Student: The target is osmotically inducible protein C from Actinomycetes: MTTAAAPLEYKVTARAVHGDVAEVTAAQAVVPIDAGWATPSTGAPGPADLLGSAFAACMLKNLARSGALLGFEYDDAHLEVVLHRQDAPPKFTHIEYALRISTDEPERRVELVHTNLRKFGTVYNTLAAVCEVHGTVTAVRRTQKKT

The starting binder is: NEEIERRIEQLAERYQEIRAKHKAGDPEALREIRELVRRVERYRRELRASGEASPELMQALEFLLAFVDDLLDQIEDDAAAAAQ

Folding the sequences together gives this model.
């Protein structure tokens, strides 16, 4: 005897009017996107920027889970993500990241977080299955106040 | 999955309590962390066998287990150093 799985799905819609900035609606947010061809950039994110943004969001959500679930204390985090692509065939070949966390947590716990970031996350695991993914997580100590 | 999430949160709260006890020098921390490791590992096996937990919840449990295992190692190392 089996029961139907409760599917976990995400729906995104997109709309374009020729000559205008296109839009993606995700959850309750409307995001302008660069969907033009052979035209000057409008400053809106294109497909690669959105893919990198999804990767970054995945990492930041997992860092937040460490805070909320496990008491990992930090003030802020800064993440840079670089996507590398090739022309033929057109695809991404590898992703590099550098996550800097403002924290006084010991390096042992920072490394535990990094290990878990490398192993978990739906977006992370999906991309790691199709390209190389590597990077660093670094603690920036909160030892001084400005004055 | 709400029940599973609540159970994982309760285990995480227990982890934080034990960590605080160890920092305060409470000798019960070693016994309590050993018990928590067994409890978390048993729960992981149960959820894997039942298949009822979402992948996200299984990953949260694995996150927790990594921290629980590290605390066990830390407390055992501190106890061994104190005995020498």

Tutor: All structures and binding effects here are computed, not measured.

Student: What do the binder substitutions E9N, F63K and L64H do?

Tutor: This variant is predicted to bind worse. It removes a charge from helix 1 and makes two hydrophobic positions in helix 3 polar. Neither it nor the start can be placed reliably on the target, so contacts offer no explanation. The start remains the incumbent, our best design so far.

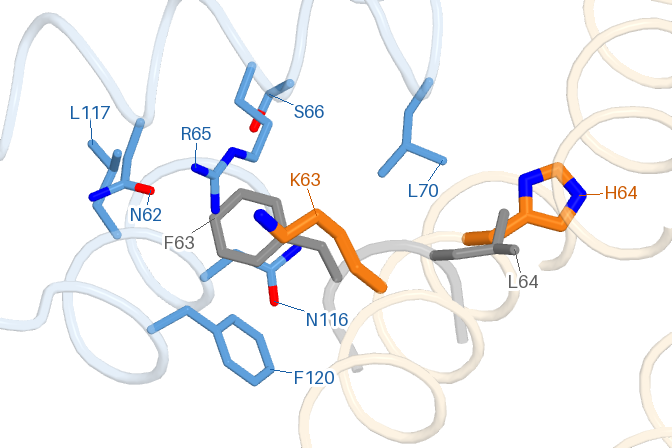
Binder substitutions F63K and L64H with target R65, L70 and F120; old side chains are gray, new ones orange and target residues blue. These views use one predicted model apiece and draw its polar contacts as dashes; the text counts only contacts that most of the models share.

Student: What about A12G and Q16L in helix 1, with E56M in helix 3?

Tutor: Predicted affinity decreases. The binding position is still too uncertain to say why, and we keep the start.

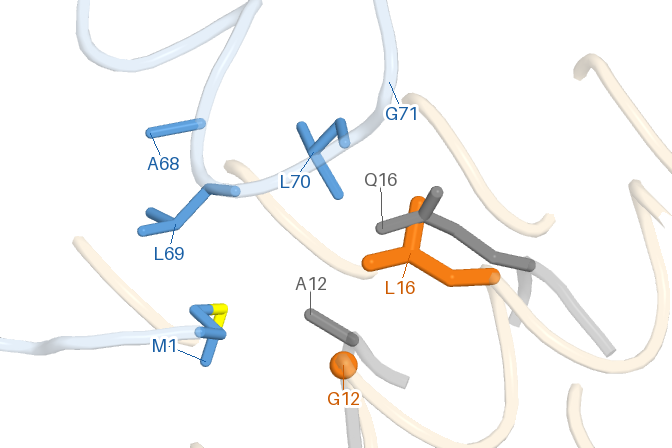
Q16L and A12G with target A68, L69, L70 and G71.

Student: And Y15V alone?

Tutor: It is predicted to bind more weakly. Helix 1 loses an aromatic ring and a hydroxyl, though without a dependable model I cannot name a lost contact. Y15 stays.

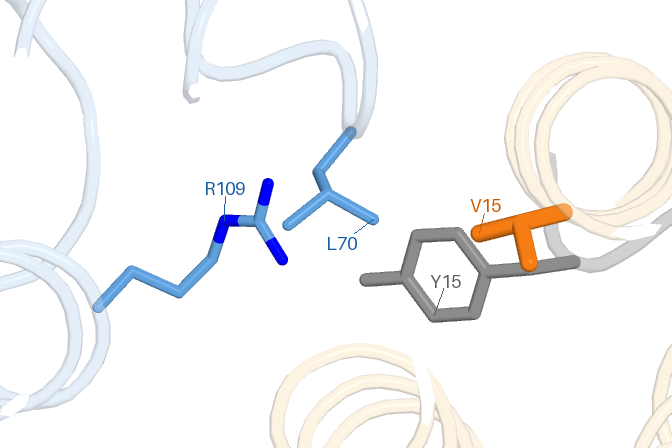
Y15V with target L70 and R109.

Student: How does R19Y fare?

Tutor: It is predicted to boost binding and becomes the incumbent. The binder now settles into a credible position, with Y19 of helix 1 against target R109. Tyrosine plausibly offers that arginine a ring to lie on, where the old arginine offered a like charge.

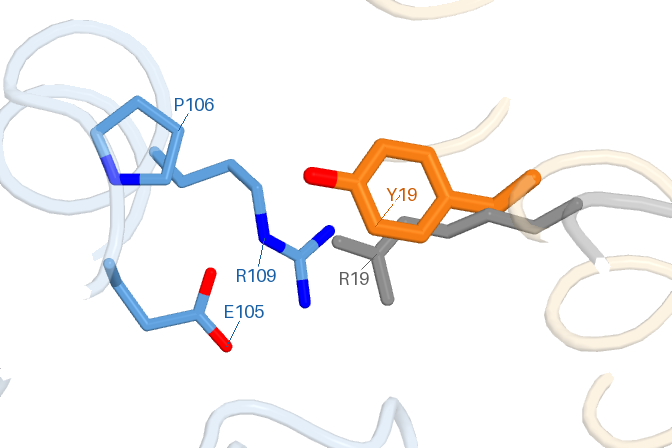
R19Y with target E105, P106 and R109.

Student: Suppose we add E2A, A12L and E62Y.

Tutor: That is predicted to bind far worse, and we discard it. Binder E2 has no stable contact to lose, but A12 rests against target L69 and E62 against target F120. With the substitutions, the placement becomes uncertain again. Larger side chains may crowd those spots, though none is tested separately.

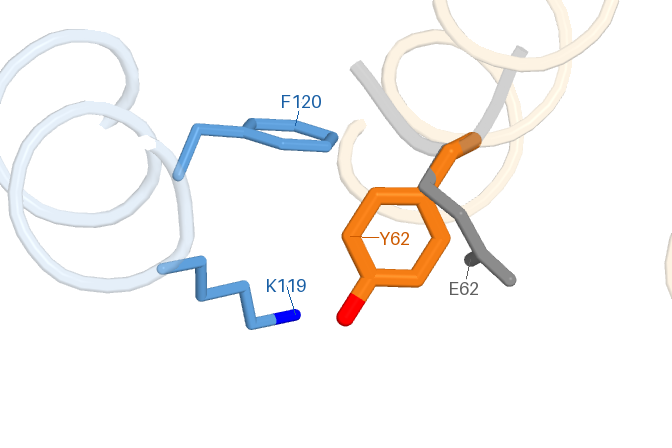
E62Y with target K119 and F120.

Student: What about L57Q, A60S and E62N, all in helix 3?

Tutor: The predicted effect is positive, making this the incumbent. A60 only grazes target R65 and L69, whereas the hydroxyl of S60 hydrogen-bonds to R65. Binder N62 still meets target F120, and position 57 stays off the interface. Binder E56 also gains a salt bridge to target R65, and binder I8 reaches target L69. Better pairing with R65 may help, but the credit belongs to the set.

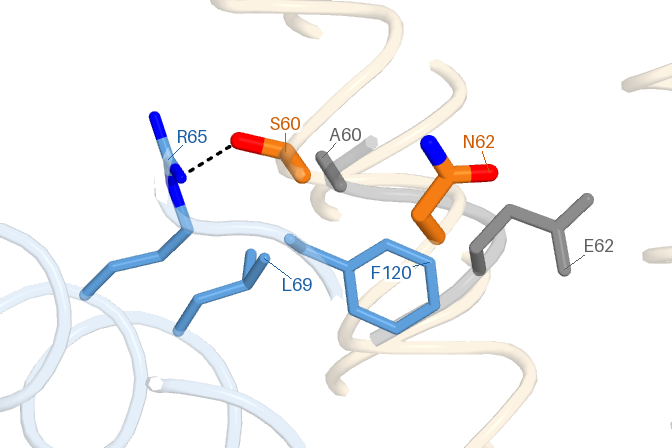
A60S and E62N with target R65, L69 and F120.

Student: And S54V, Q59W and F63D?

Tutor: Predicted affinity decreases sharply, so none is kept. V54, in a loop, loses serine's faint contact with target A6. Q59 lies against target F120 and hydrogen-bonds to its backbone, while W59 merely brushes F120 and R65. F63 nestles among target N62, R65, N116 and F120; D63 keeps the latter two, hydrogen-bonding to N116, and forms a salt bridge with R65. However, binder I8 and E56 lose their contacts and Y19 loses a hydrogen bond to target R109. The new polar bonds apparently cannot compensate.

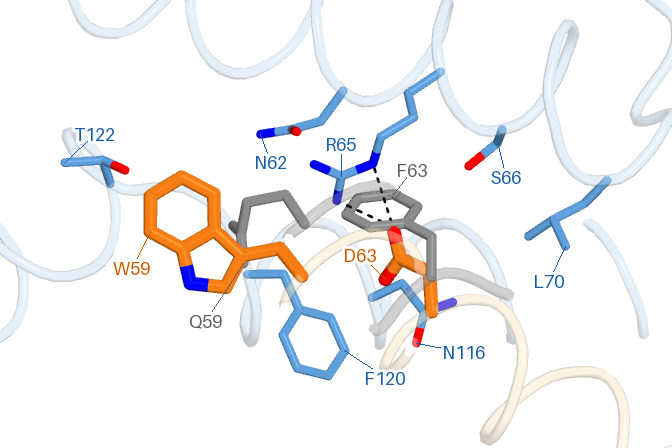
F63D and Q59W with target N62, R65, N116 and F120.

Student: What happens with E52A, E56D and D77E?

Tutor: This variant is predicted to bind more tightly and takes over as incumbent. Loop position 52 gives up a marginal contact with target T3, and D56 preserves the salt bridge to target R65. In helix 3, E77 forms a salt bridge with target R108 that D77 lacks. Glutamate's extra reach is a plausible reason, though it is not isolated.

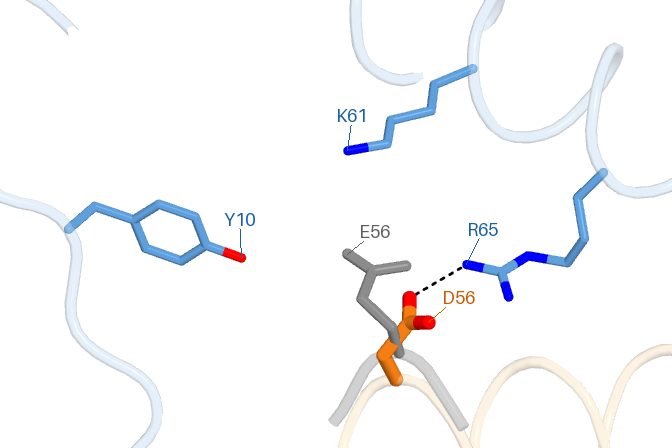
E56D with target Y10, K61 and R65.

Student: What does A12G do by itself?

Tutor: Predicted affinity is essentially unchanged, so A12 stays. Without the methyl group, position 12 hardly reaches target L69, and binder I8 loses that leucine too. Meanwhile binder Q16 meets target G71, Q59 hydrogen-bonds to target R65, and the F63 backbone hydrogen-bonds to target N116. Gains and losses seem to cancel.

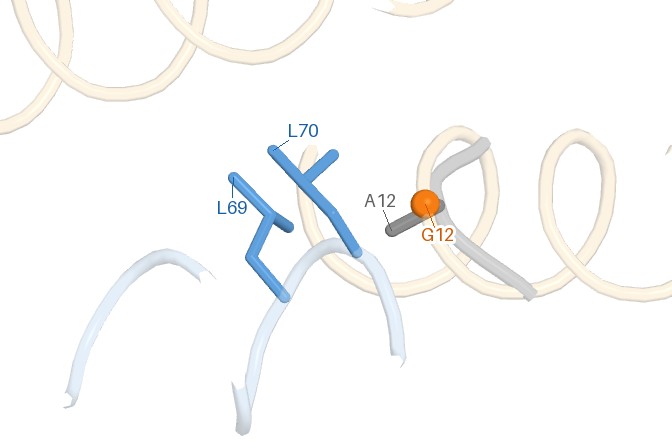
A12G with target L69 and L70.

Student: How about N62Q, F67V and E77L?

Tutor: They are predicted to diminish binding greatly, and the incumbent stands. Binder Q62 still meets target F120. But F67 in helix 3 spans target L70, R109 and L112, and the smaller valine misses R109. Uncharged L77 loses the salt bridge to target R108, and binder D56 loses its own to target R65. These losses probably outweigh new contacts from binder Q16 and F63.

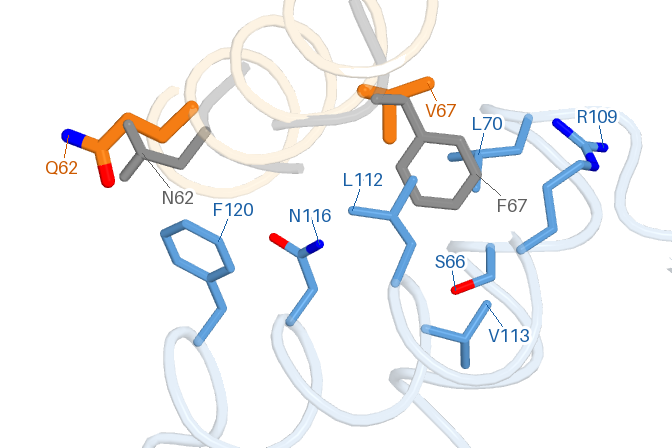
F67V and N62Q with target L70, R109, L112 and F120.

Student: And D56R, Q59V and F63M?

Tutor: The predicted effect is negative, so we drop them. R56 trades the salt bridge with target R65 for a hydrogen bond to target Y10. V59 retains only side-chain packing with target F120, and M63 keeps target R65 and F120 but loses N62 and N116. Both the charge reversal and the missing ring could contribute.

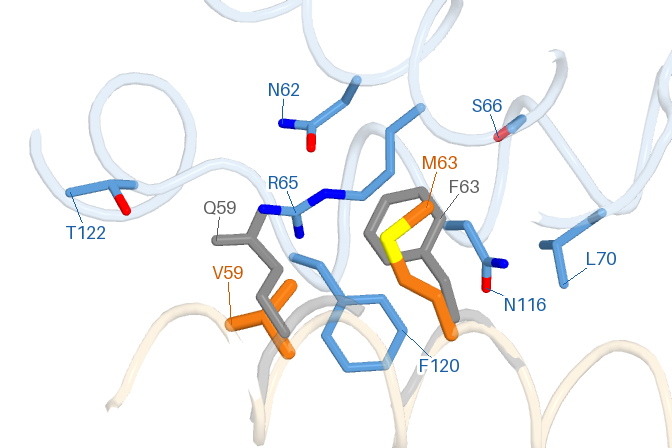
F63M and Q59V with target N62, R65, N116 and F120.

Student: What about D56E, F63Q and Q74E?

Tutor: This one is predicted to bind much more weakly and is set aside. E74 adds a salt bridge to glutamine's existing contact with target R108, and Q63 hydrogen-bonds to target R65. Yet Q63 loses target N62 and N116, E56 scarcely reaches R65, and binder L64 leaves target L70. Since E56 makes its salt bridge in an earlier incumbent, I suspect the loss of F63, though that remains an inference.

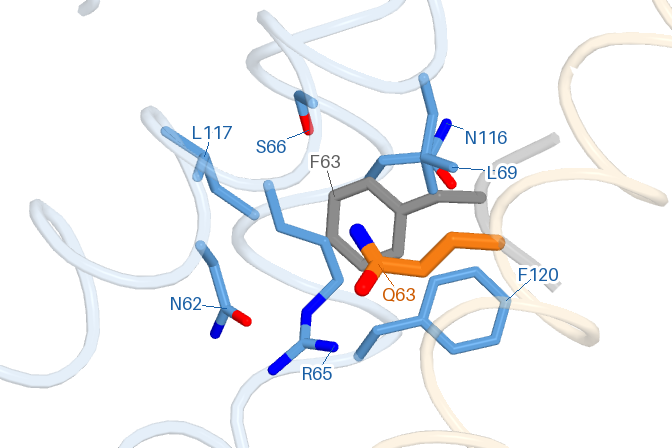
F63Q with target N62, R65, N116 and F120.

Student: And D56A, Q59E and N62V?

Tutor: Predicted affinity decreases steeply, leaving the incumbent in place. A56 has no lasting contact, and E59 takes over the salt bridge to target R65. Both E59 and V62 lie against target F120, but position 59 loses its hydrogen bond to that backbone, and binder S60 loses its bond to R65. Despite extra contacts from binder F63, moving the acid seems not to replace the D56 and S60 pairing.

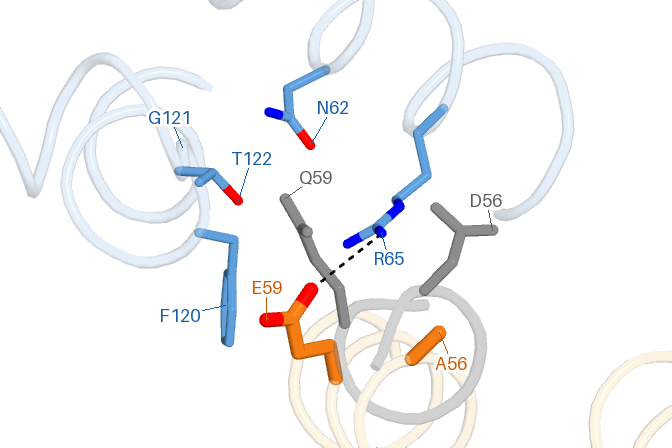
Q59E and D56A with target R65, F120 and T122.

Student: What does Q59I do alone?

Tutor: It is predicted to bind better and becomes the incumbent. Isoleucine stays against target R65 but gives up target F120, including the backbone hydrogen bond, so that bond appears dispensable. Binder F63 now also reaches target L70. Isoleucine may suit the hydrocarbon stretch of the arginine and let the ring settle better. Hydrophobicity is no guarantee, since valine and tryptophan here both appear in losing combinations.

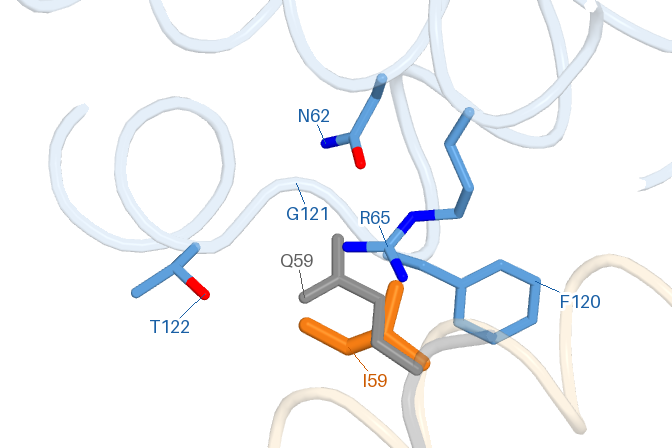
Q59I with target N62, R65 and F120.

Student: How about A66S, V68A and Q74W in helix 3?

Tutor: Predicted affinity increases, and all three carry forward. A66 just skims target L112 and N116, whereas S66 hydrogen-bonds to N116. Position 68 has no stable target contact either way. Q74 meets only target R108, while W74 spreads across P106, R108 and R109. A broad ring suits proline and arginine surfaces, but its share cannot be separated from the others.

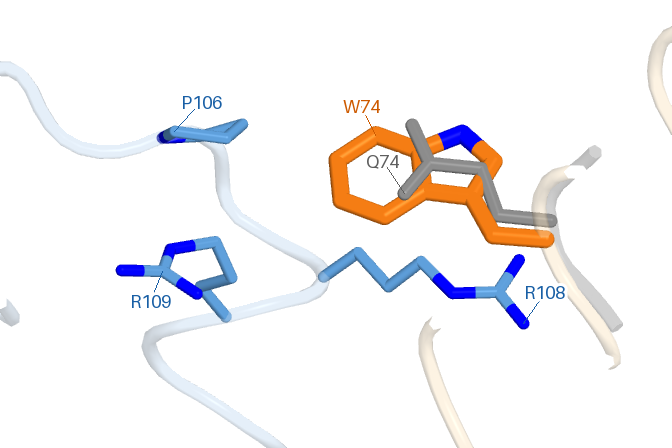
Q74W with target P106, R108 and R109.

Student: And A52V?

Tutor: The predicted effect is neutral. Neither side chain at this loop position holds a contact with the target, so we keep alanine.

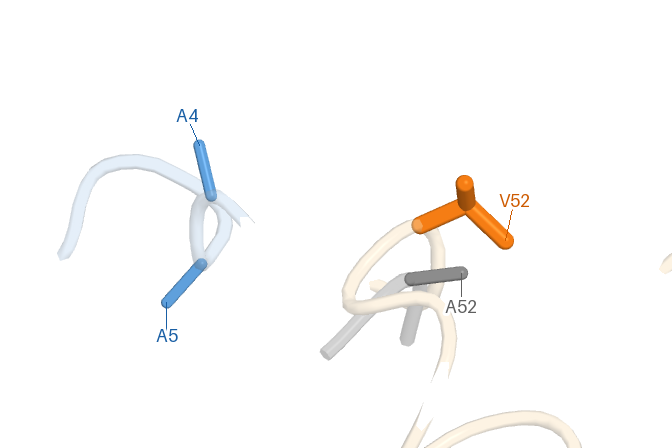
A52V with target A4 and A5.

Student: Which design is best overall?

Tutor: The incumbent, which carries R19Y, E52A, E56D, L57Q, Q59I, A60S, E62N, A66S, V68A, Q74W and D77E. It is predicted to bind far better than the start, with a confidently modelled interface. Its sequence is: NEEIERRIEQLAERYQEIYAKHKAGDPEALREIRELVRRVERYRRELRASGAASPDQMISLNFLLSFADDLLDWIEEDAAAAAQ

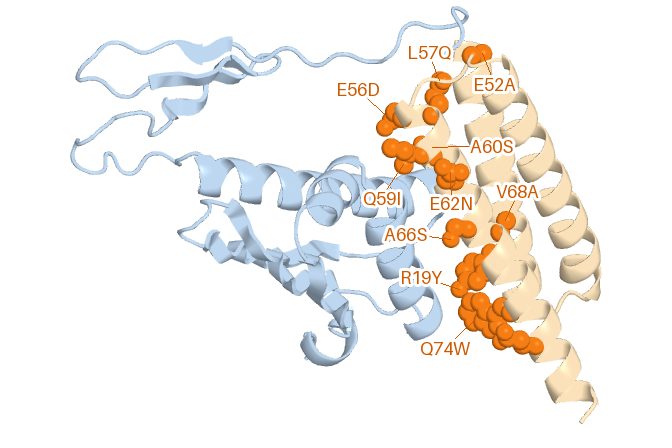
The final complex, with the target pale blue, the binder pale orange and side chains that differ from the start as orange spheres.

Student: So what does this target want from a binder?

Tutor: The predictions favor a hydrophobic center with polar partners around it. In binder helix 3, F63, L64 and F67 gather around target L70, with F63 also reaching target F120. In helix 1, I8 and a small residue at 12 face target L69, Y15 and Q16 meet L70, and Y15 and Y19 hydrogen-bond to target R109.

The target's arginines suit both acids and nonpolar surfaces. Target R65 takes binder D56, the hydroxyl of S60 and the bulk of I59. Target R108 takes binder D70 and E77, with W74 lying across it and R109. Binder S66 supplies a hydroxyl for target N116, and binder N62 sits against target F120.

The predictions argue against valine at binder position 15 or arginine at 19. Less certainly, because these substitutions come in groups, avoid replacing F63 or F67, removing the acids at 56 or 77, or adding bulk at 12 or 62. A new salt bridge is no predicted bargain when the surrounding contacts give way.